The surface that this binder covered was a stretch of β-sheet, with loops on either side and a helical patch at one end. It belonged to a HicB family antitoxin from a type II toxin-antitoxin system of a Betaproteobacteria bacterium. Every structure and effect we will look at was predicted by computer and judged at the interface, with nothing measured.

The target sequence was: MTFFVEGLSRHHEPETQVRRIGEYQTVAEAIAVAQRTVDEFLRRERKPGMDAKALFSHYQAHGEYPFIFRDDDKTINVPGFNHAHYAMIRAAELCGGKK

The starting design, an 87-residue minibinder, was: SVSERYRRFAESVQERLDELFEEAIEGDVSPEEFEAELEELLDRLNEAVDRRFPGEEEIASQLKRRIRLLARQYKAIFDFLQEEESQ

In silico complex, binder last:
């Protein structure tokens, strides 16, 4: 069973908005890679004084959105991992919010 | 040029999806209705790709893949907002 992770960067030129991030044997590996993609952006881009809302808004405008596929998944339904939900939680954690 | 046509088409796709999303939010459209509207729009956009880029299979394939990912992005945000409202 193979899971694919692809990244969408809406702010890039159309020809480079989509990249293949990788292929993985388990959904857990794919989720970990998708989470890492978001985490690396948030940690790199956070500046002193940014609150969680500002960091999340920055991610929405400039970040890469990972999506997980199983084989030939052609639906628009987004199963298993939501990048926006994850990014919002992580932005709050990085900016000192309590769980 | 083909590159310029590609960019303009890609930008109009994003604008069209933005409009559908904003209308769905303001109209309190259900998640199921929004998914159906996205699928309908996706079908029309895929047909438009074939009309605008005949015989350019690689470009058309990349556009259709990008359109699907963009639609998934809007669906993910829509679902996220619905979960926030139900909590």

The binder's third helix lay across the target's sheet, over Leu8, Val18 and Phe67, and reached the helical patch around Phe56 and Met88. Its first helix met the target loop carrying Glu13, Pro14 and Glu15, while its second leaned on the target's Ile76. All replacements were made in the binder, and each variant was compared with the reference, the best design up to that point.

We began with p.Tyr6Arg and p.Arg7Lys in the first helix, together with p.Arg65Tyr and p.Leu69Val in the third. With these in place, predicted binding fell sharply. The variant could not be placed reliably on the target, so we had only the old contacts to reason from. The binder's Tyr6 and Arg7 had held the target loop around Pro14, its Arg65 had paired with the target's Glu6, and its Leu69 had covered the target's Val18 and Phe67. No one replacement could be blamed.

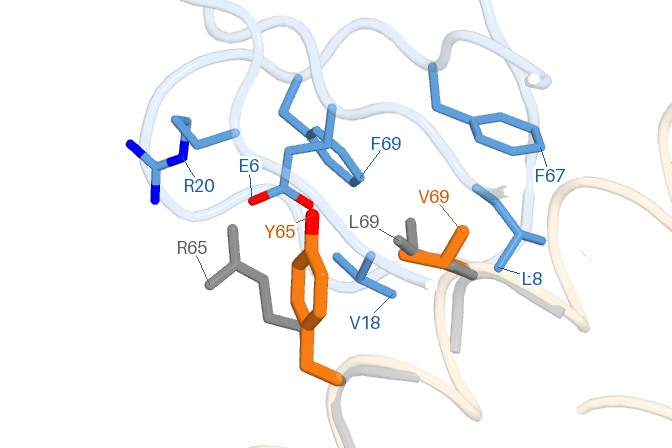
p.Leu69Val and p.Arg65Tyr are laid onto the reference pose near target Glu6, Val18 and Phe67, with old side chains gray, new ones orange and target residues blue. Throughout, dashed lines are the polar contacts of just the one model drawn; a bond that most other predictions lack is treated as absent in the text.

Under p.Leu69Lys, p.Arg72Gly, p.Tyr74Glu and p.Ala76Ser, all in the third helix, computed affinity went down steeply. Again no dependable complex emerged. The binder's Arg72 had lain against the target's Phe67 and Ile76, its Tyr74 had hydrogen-bonded to the target's Arg10, and its Ala76 had made a backbone hydrogen bond with the target's Asn82. A charge on the greasy sheet or a glycine within a helix could each do harm, but this variant did not separate them.

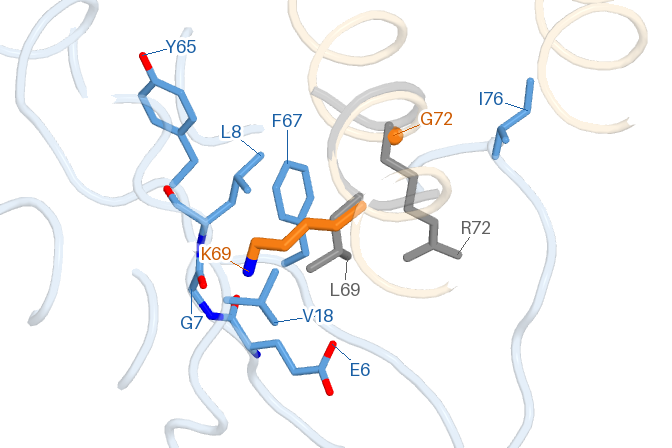
p.Arg72Gly and p.Leu69Lys are overlaid on the reference pose beside target Leu8, Val18, Phe67 and Ile76.

After p.Ser3Leu, near the start of the first helix, the binder showed a large predicted gain in affinity, and this variant became the reference. Serine had only grazed the target's Glu15, whereas leucine rested against it, probably using the nonpolar stem of the glutamate. Farther away, the binder's Arg68 reached the target's Phe69 and its Leu69 reached the target's Leu8, although its Asp18 lost a salt bridge to the target's Arg10 and its Glu35 eased off the target's Ile76. A small resettling of the whole binder may therefore have contributed.

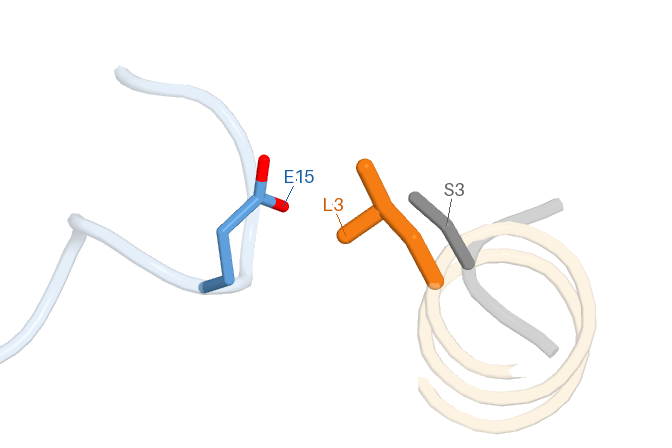
p.Ser3Leu is shown next to target Glu15.

Relative to this reference, p.Asp79Thr in the third helix made the modelled interaction far weaker. The aspartate had merely brushed the target's Asn82, yet with threonine the binder had no trustworthy position. The contacts did not explain so large a loss.

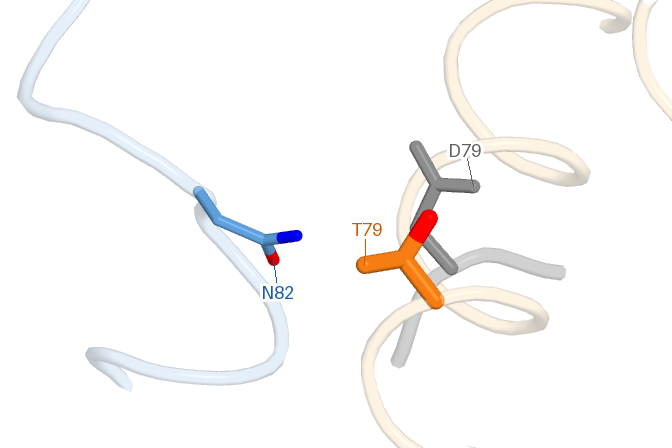
p.Asp79Thr is shown next to target Asn82.

With p.Leu69Lys in place by itself, predicted binding dropped heavily. This leucine sat at the center of the sheet, among the target's Glu6, Leu8, Val18, Phe67 and Phe69, and lysine gave no convincing complex. Burying a charge among mostly nonpolar side chains was presumably too costly, even with a glutamate nearby.

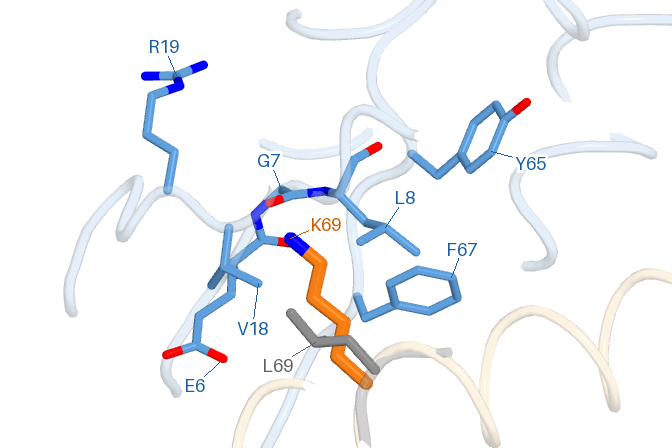
p.Leu69Lys is laid onto the reference pose among target Glu6, Leu8, Val18 and Phe67.

Under p.Arg66Leu, one turn earlier in that helix, expected affinity went up markedly, and the replacement joined Leu3 in a new reference. Arginine had touched the target's Pro14 and Val18 and hydrogen-bonded to its Gln17. Leucine gave up that bond and nestled against Gln17 and Val18. Where loop met sheet, a compact hydrophobic side chain was apparently worth more than a polar bond from a long, flexible one.

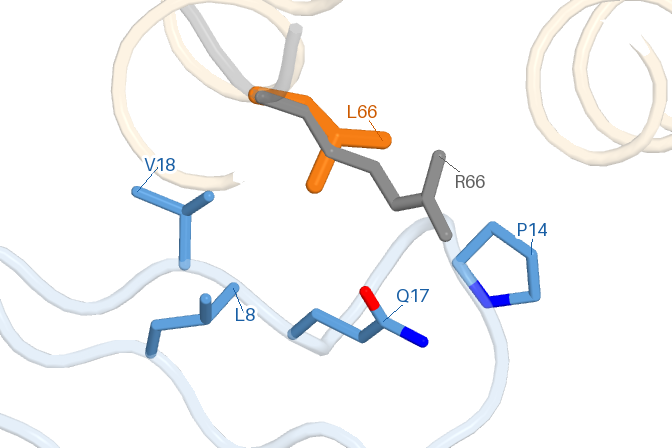
p.Arg66Leu is shown with target Leu8, Pro14, Gln17 and Val18.

After p.Phe80Thr, toward the end of the third helix, the binder showed a predicted loss in affinity. The ring had spanned the target's Phe56, Ala84, His85 and Met88. Threonine stayed in touch with His85 and Met88 and hydrogen-bonded to the target's Asn82 and His85 backbone, but it no longer reached Phe56 or Ala84. The binder's Gln73 also lost the target's Phe67. The new bonds seemingly could not make up for the uncovered nonpolar surface.

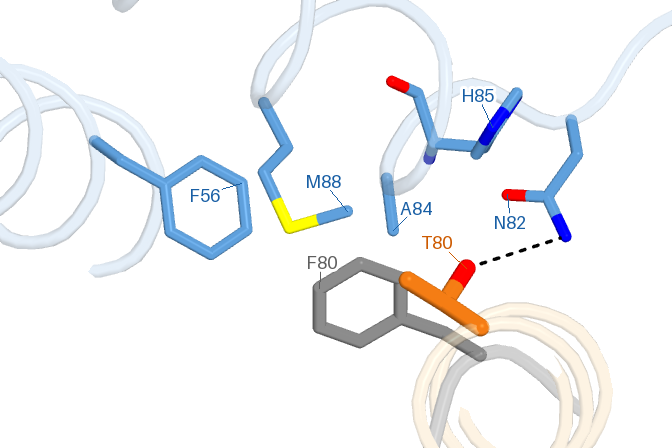
p.Phe80Thr is shown with target Phe56, Asn82, Ala84, His85 and Met88.

Relative to the reference, the third-helix combination of p.Arg72Glu, p.Gln73Ile, p.Tyr74Asp and p.Ala76Gln made the computed interaction much weaker. No reliable arrangement was found. The binder's Gln73 had lain on the target's Leu8, Tyr65 and Phe67 while bonding to its Arg10, and the binder's Arg72 and Ala76 had also been close against the target. Added negative charge or crowding at position 76 might have been responsible, but neither was tested alone.

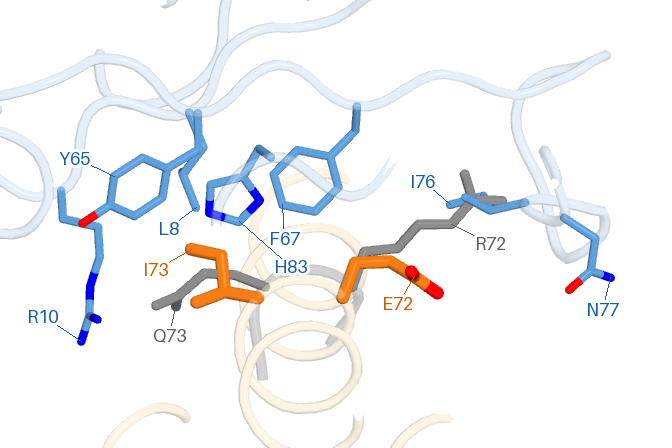
p.Arg72Glu and p.Gln73Ile are shown with target Leu8, Arg10, Tyr65, Phe67 and Ile76.

With p.Arg72Ala in place, predicted binding stayed level, and the reference stood. The arginine had looked important, lying along the target's Phe67, Phe69 and Ile76 and hydrogen-bonding to the backbone of its Ile68, Thr75 and Ile76. Alanine kept only the nonpolar contact with Phe67 and Ile76. Those bonds may have done little more than repay the cost of immobilizing an arginine and stripping away its water.

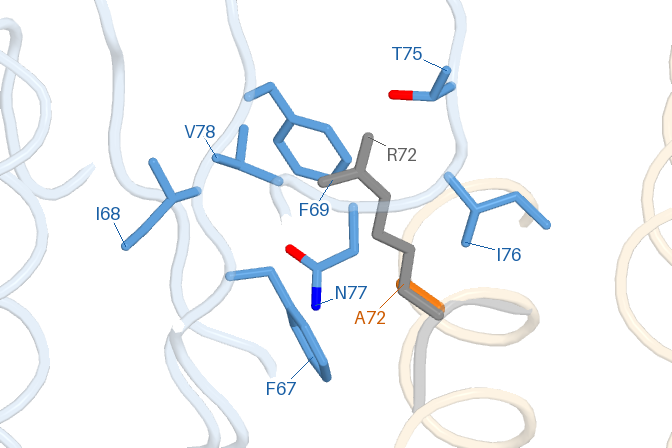
p.Arg72Ala is shown with target Phe67, Ile68, Phe69, Thr75 and Ile76.

Under p.Gln73Asn, at the neighboring position, modelled affinity held steady, so the reference was retained. The shorter amide still lay on the target's Leu8, Tyr65 and Phe67, but hydrogen-bonded to the target's His83 in place of Arg10. It looked like an even trade of partners.

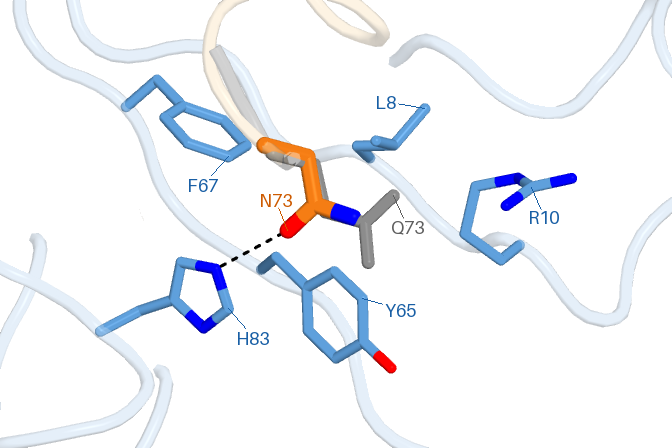
p.Gln73Asn is shown with target Leu8, Arg10, Tyr65, Phe67 and His83.

After p.Arg65Glu in the third helix, the binder showed a large predicted loss in affinity. In this reference the arginine only skimmed the target's Glu6 and Val18, and the glutamate variant could not be positioned with any certainty. So little contact was at stake that repulsion from the target's Glu6 seemed the likelier cause.

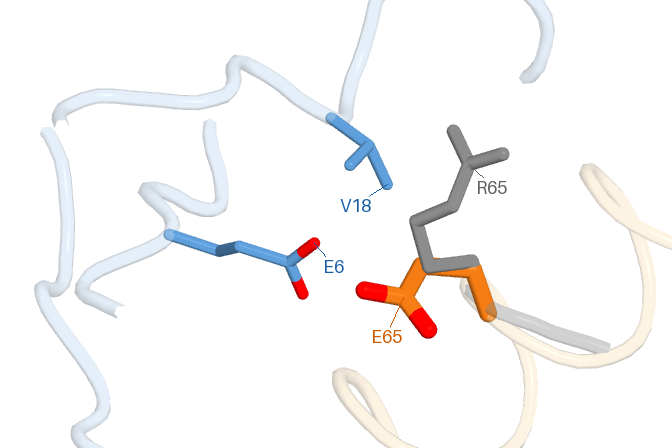
p.Arg65Glu is overlaid on the reference pose near target Glu6 and Val18.

Relative to the reference, p.Leu3Gly, p.Tyr6Met and p.Arg7Gln in the first helix, with p.Glu35Lys in the second, made the expected interaction far weaker. Glycine scarcely reached the target's Glu15, methionine kept Glu15 but lost the target's Pro14, and glutamine kept Pro14 but forfeited the salt bridges to the target's Glu13 and Glu15. Lysine shifted from the target's Ile76 to Asn77, and the binder's Gln62 lost its bond to the Glu15 backbone. Together these changes suggested a loosened grip on the acidic loop, although the share of each was unknown.

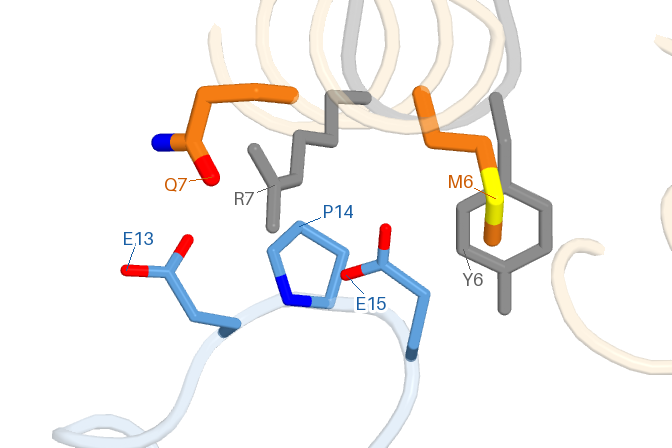
p.Arg7Gln and p.Tyr6Met are shown with target Glu13, Pro14 and Glu15.

With p.Arg68Lys in place in the third helix, computed binding was essentially unchanged, as was the reference. Lysine preserved the contact with the target's Phe69 but dropped the salt bridge to its Glu6, and the binder's Arg65 came near the like-charged Arg20 of the target. That salt bridge appeared to be dispensable.

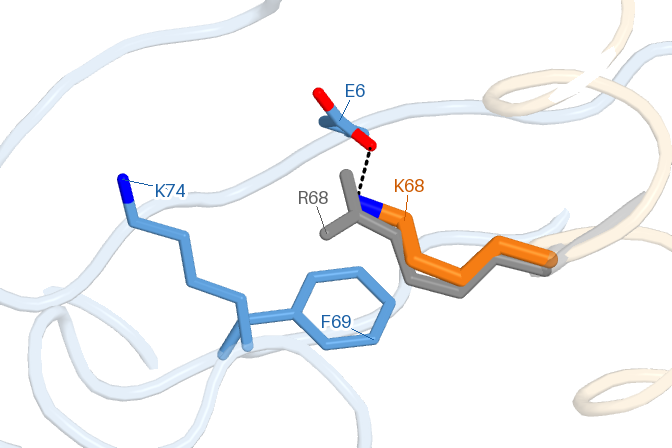
p.Arg68Lys is shown with target Glu6, Phe69 and Lys74.

Under p.Tyr6Phe and p.Gln14Asp in the first helix, combined with p.Arg72Ala and p.Gln73Asn in the third, predicted affinity went up, and all four entered the reference. Phenylalanine sat on the target's Pro14 and Glu15 as tyrosine had. Aspartate formed a salt bridge with the target's Arg10, which glutamine had hardly reached. Alanine touched just the target's Phe67, asparagine again bonded to the target's His83, and the binder's Arg68 let go of the target's Glu6. Since the third-helix replacements had each been neutral alone, the new salt bridge was a tempting explanation, but no variant isolated it.

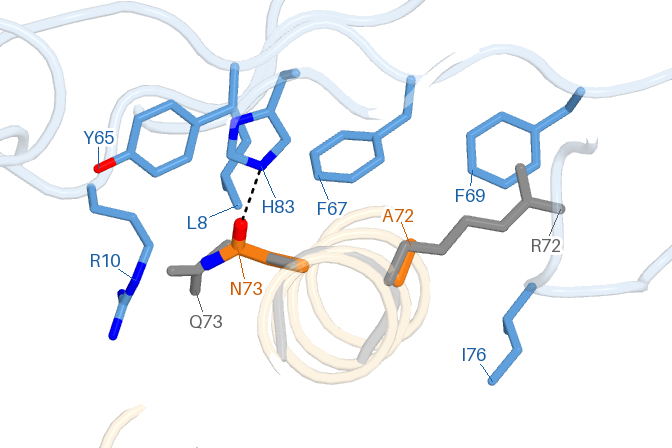
p.Arg72Ala and p.Gln73Asn are shown with target Leu8, Arg10, Tyr65, Phe67 and His83.

After p.Leu69Tyr, the binder showed lower modelled affinity than this reference. Tyrosine hydrogen-bonded to the target's Glu6 and still met its Val18, Phe67 and Phe69, but lost its Leu8. The binder's Leu66 also came off the target's Val18, which its Arg65 now touched, and its Glu39 left the target's Ile76. The bulky ring probably fitted the central site less snugly and disturbed its neighbors.

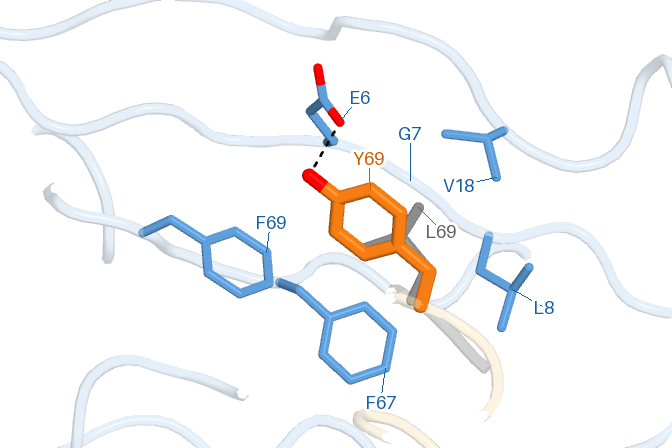
p.Leu69Tyr is shown among target Glu6, Leu8, Val18, Phe67 and Phe69.

Relative to the reference, p.Glu35Ala in the second helix made the predicted interaction neither stronger nor weaker, and it was not kept. Glutamate had been at the fringe of the target's Ile76, and alanine made no lasting contact. The binder's Lys75 picked up that isoleucine, and its Arg68 regained the target's Glu6. Position 35 seemed to contribute little.

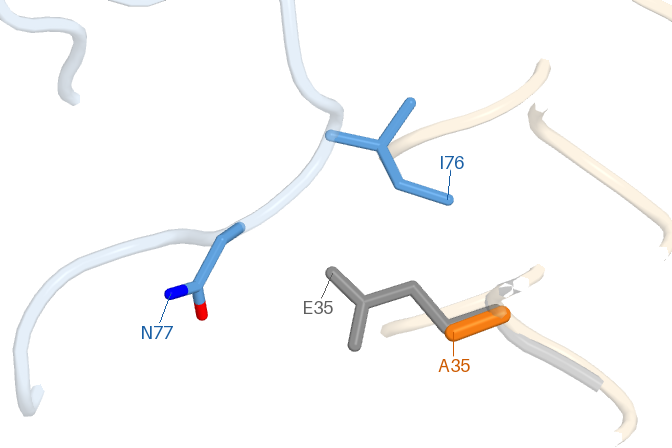
p.Glu35Ala is shown near target Ile76 and Asn77.

With p.Arg65Tyr in place on its own, expected binding stayed level, leaving the reference as it was. Here arginine had paired with the target's Glu6 while sitting close to the target's positive Arg20. Tyrosine lay against Glu6 and the target's Val18, hydrogen-bonding to Glu6 and to the backbone of the target's Arg19. The position thus seemed to need no positive charge, even though it had not tolerated glutamate.

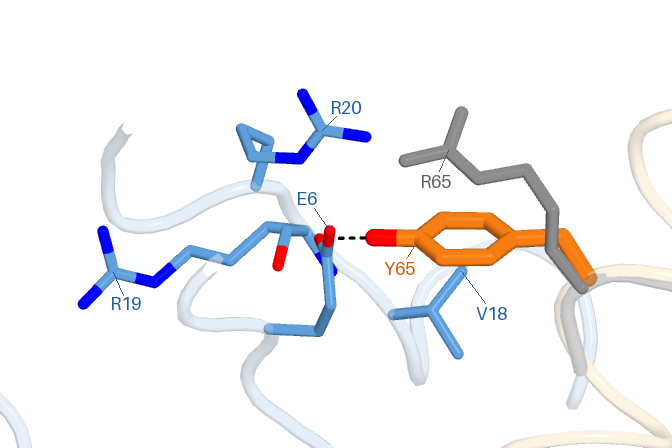
p.Arg65Tyr is shown with target Glu6, Val18, Arg19 and Arg20.

The best design overall carried p.Ser3Leu, p.Tyr6Phe, p.Gln14Asp, p.Arg66Leu, p.Arg72Ala and p.Gln73Asn. Its interface was modelled with confidence, and it was predicted to bind far better than the starting design.

Its sequence was: SVLERFRRFAESVDERLDELFEEAIEGDVSPEEFEAELEELLDRLNEAVDRRFPGEEEIASQLKRLIRLLAANYKAIFDFLQEEESQ

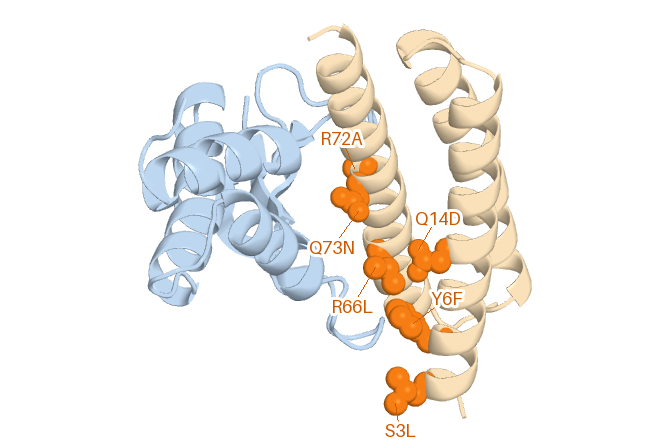
The whole final complex is shown with the target pale blue, the binder pale orange and the side chains that differ from the start as orange spheres.

So what did this target want from a binder? Above all, the predictions favored well-fitted hydrophobic side chains. They preferred leucine at binder position 69 over the target's Leu8, Val18 and Phe67, leucine at 66 beside the target's Gln17 and Val18, and phenylalanine at 80 on the patch around the target's Phe56 and Met88. At the target's acidic loop they favored leucine at binder position 3, in a design that also kept an aromatic ring at 6 and arginine at 7 and offered Asp14 to the target's Arg10, though those three were never tested singly.

There was more freedom at binder position 65 (arginine or tyrosine), 68 (arginine or lysine), 72 (arginine or alanine), 73 (glutamine or asparagine) and 35 (glutamate or alanine). The predictions argued against lysine or tyrosine at 69, glutamate at 65 near the target's Glu6 and, for reasons that remained unclear, threonine in place of Asp79. They also argued against giving up the ring at 80 for a small polar side chain, even one that added hydrogen bonds.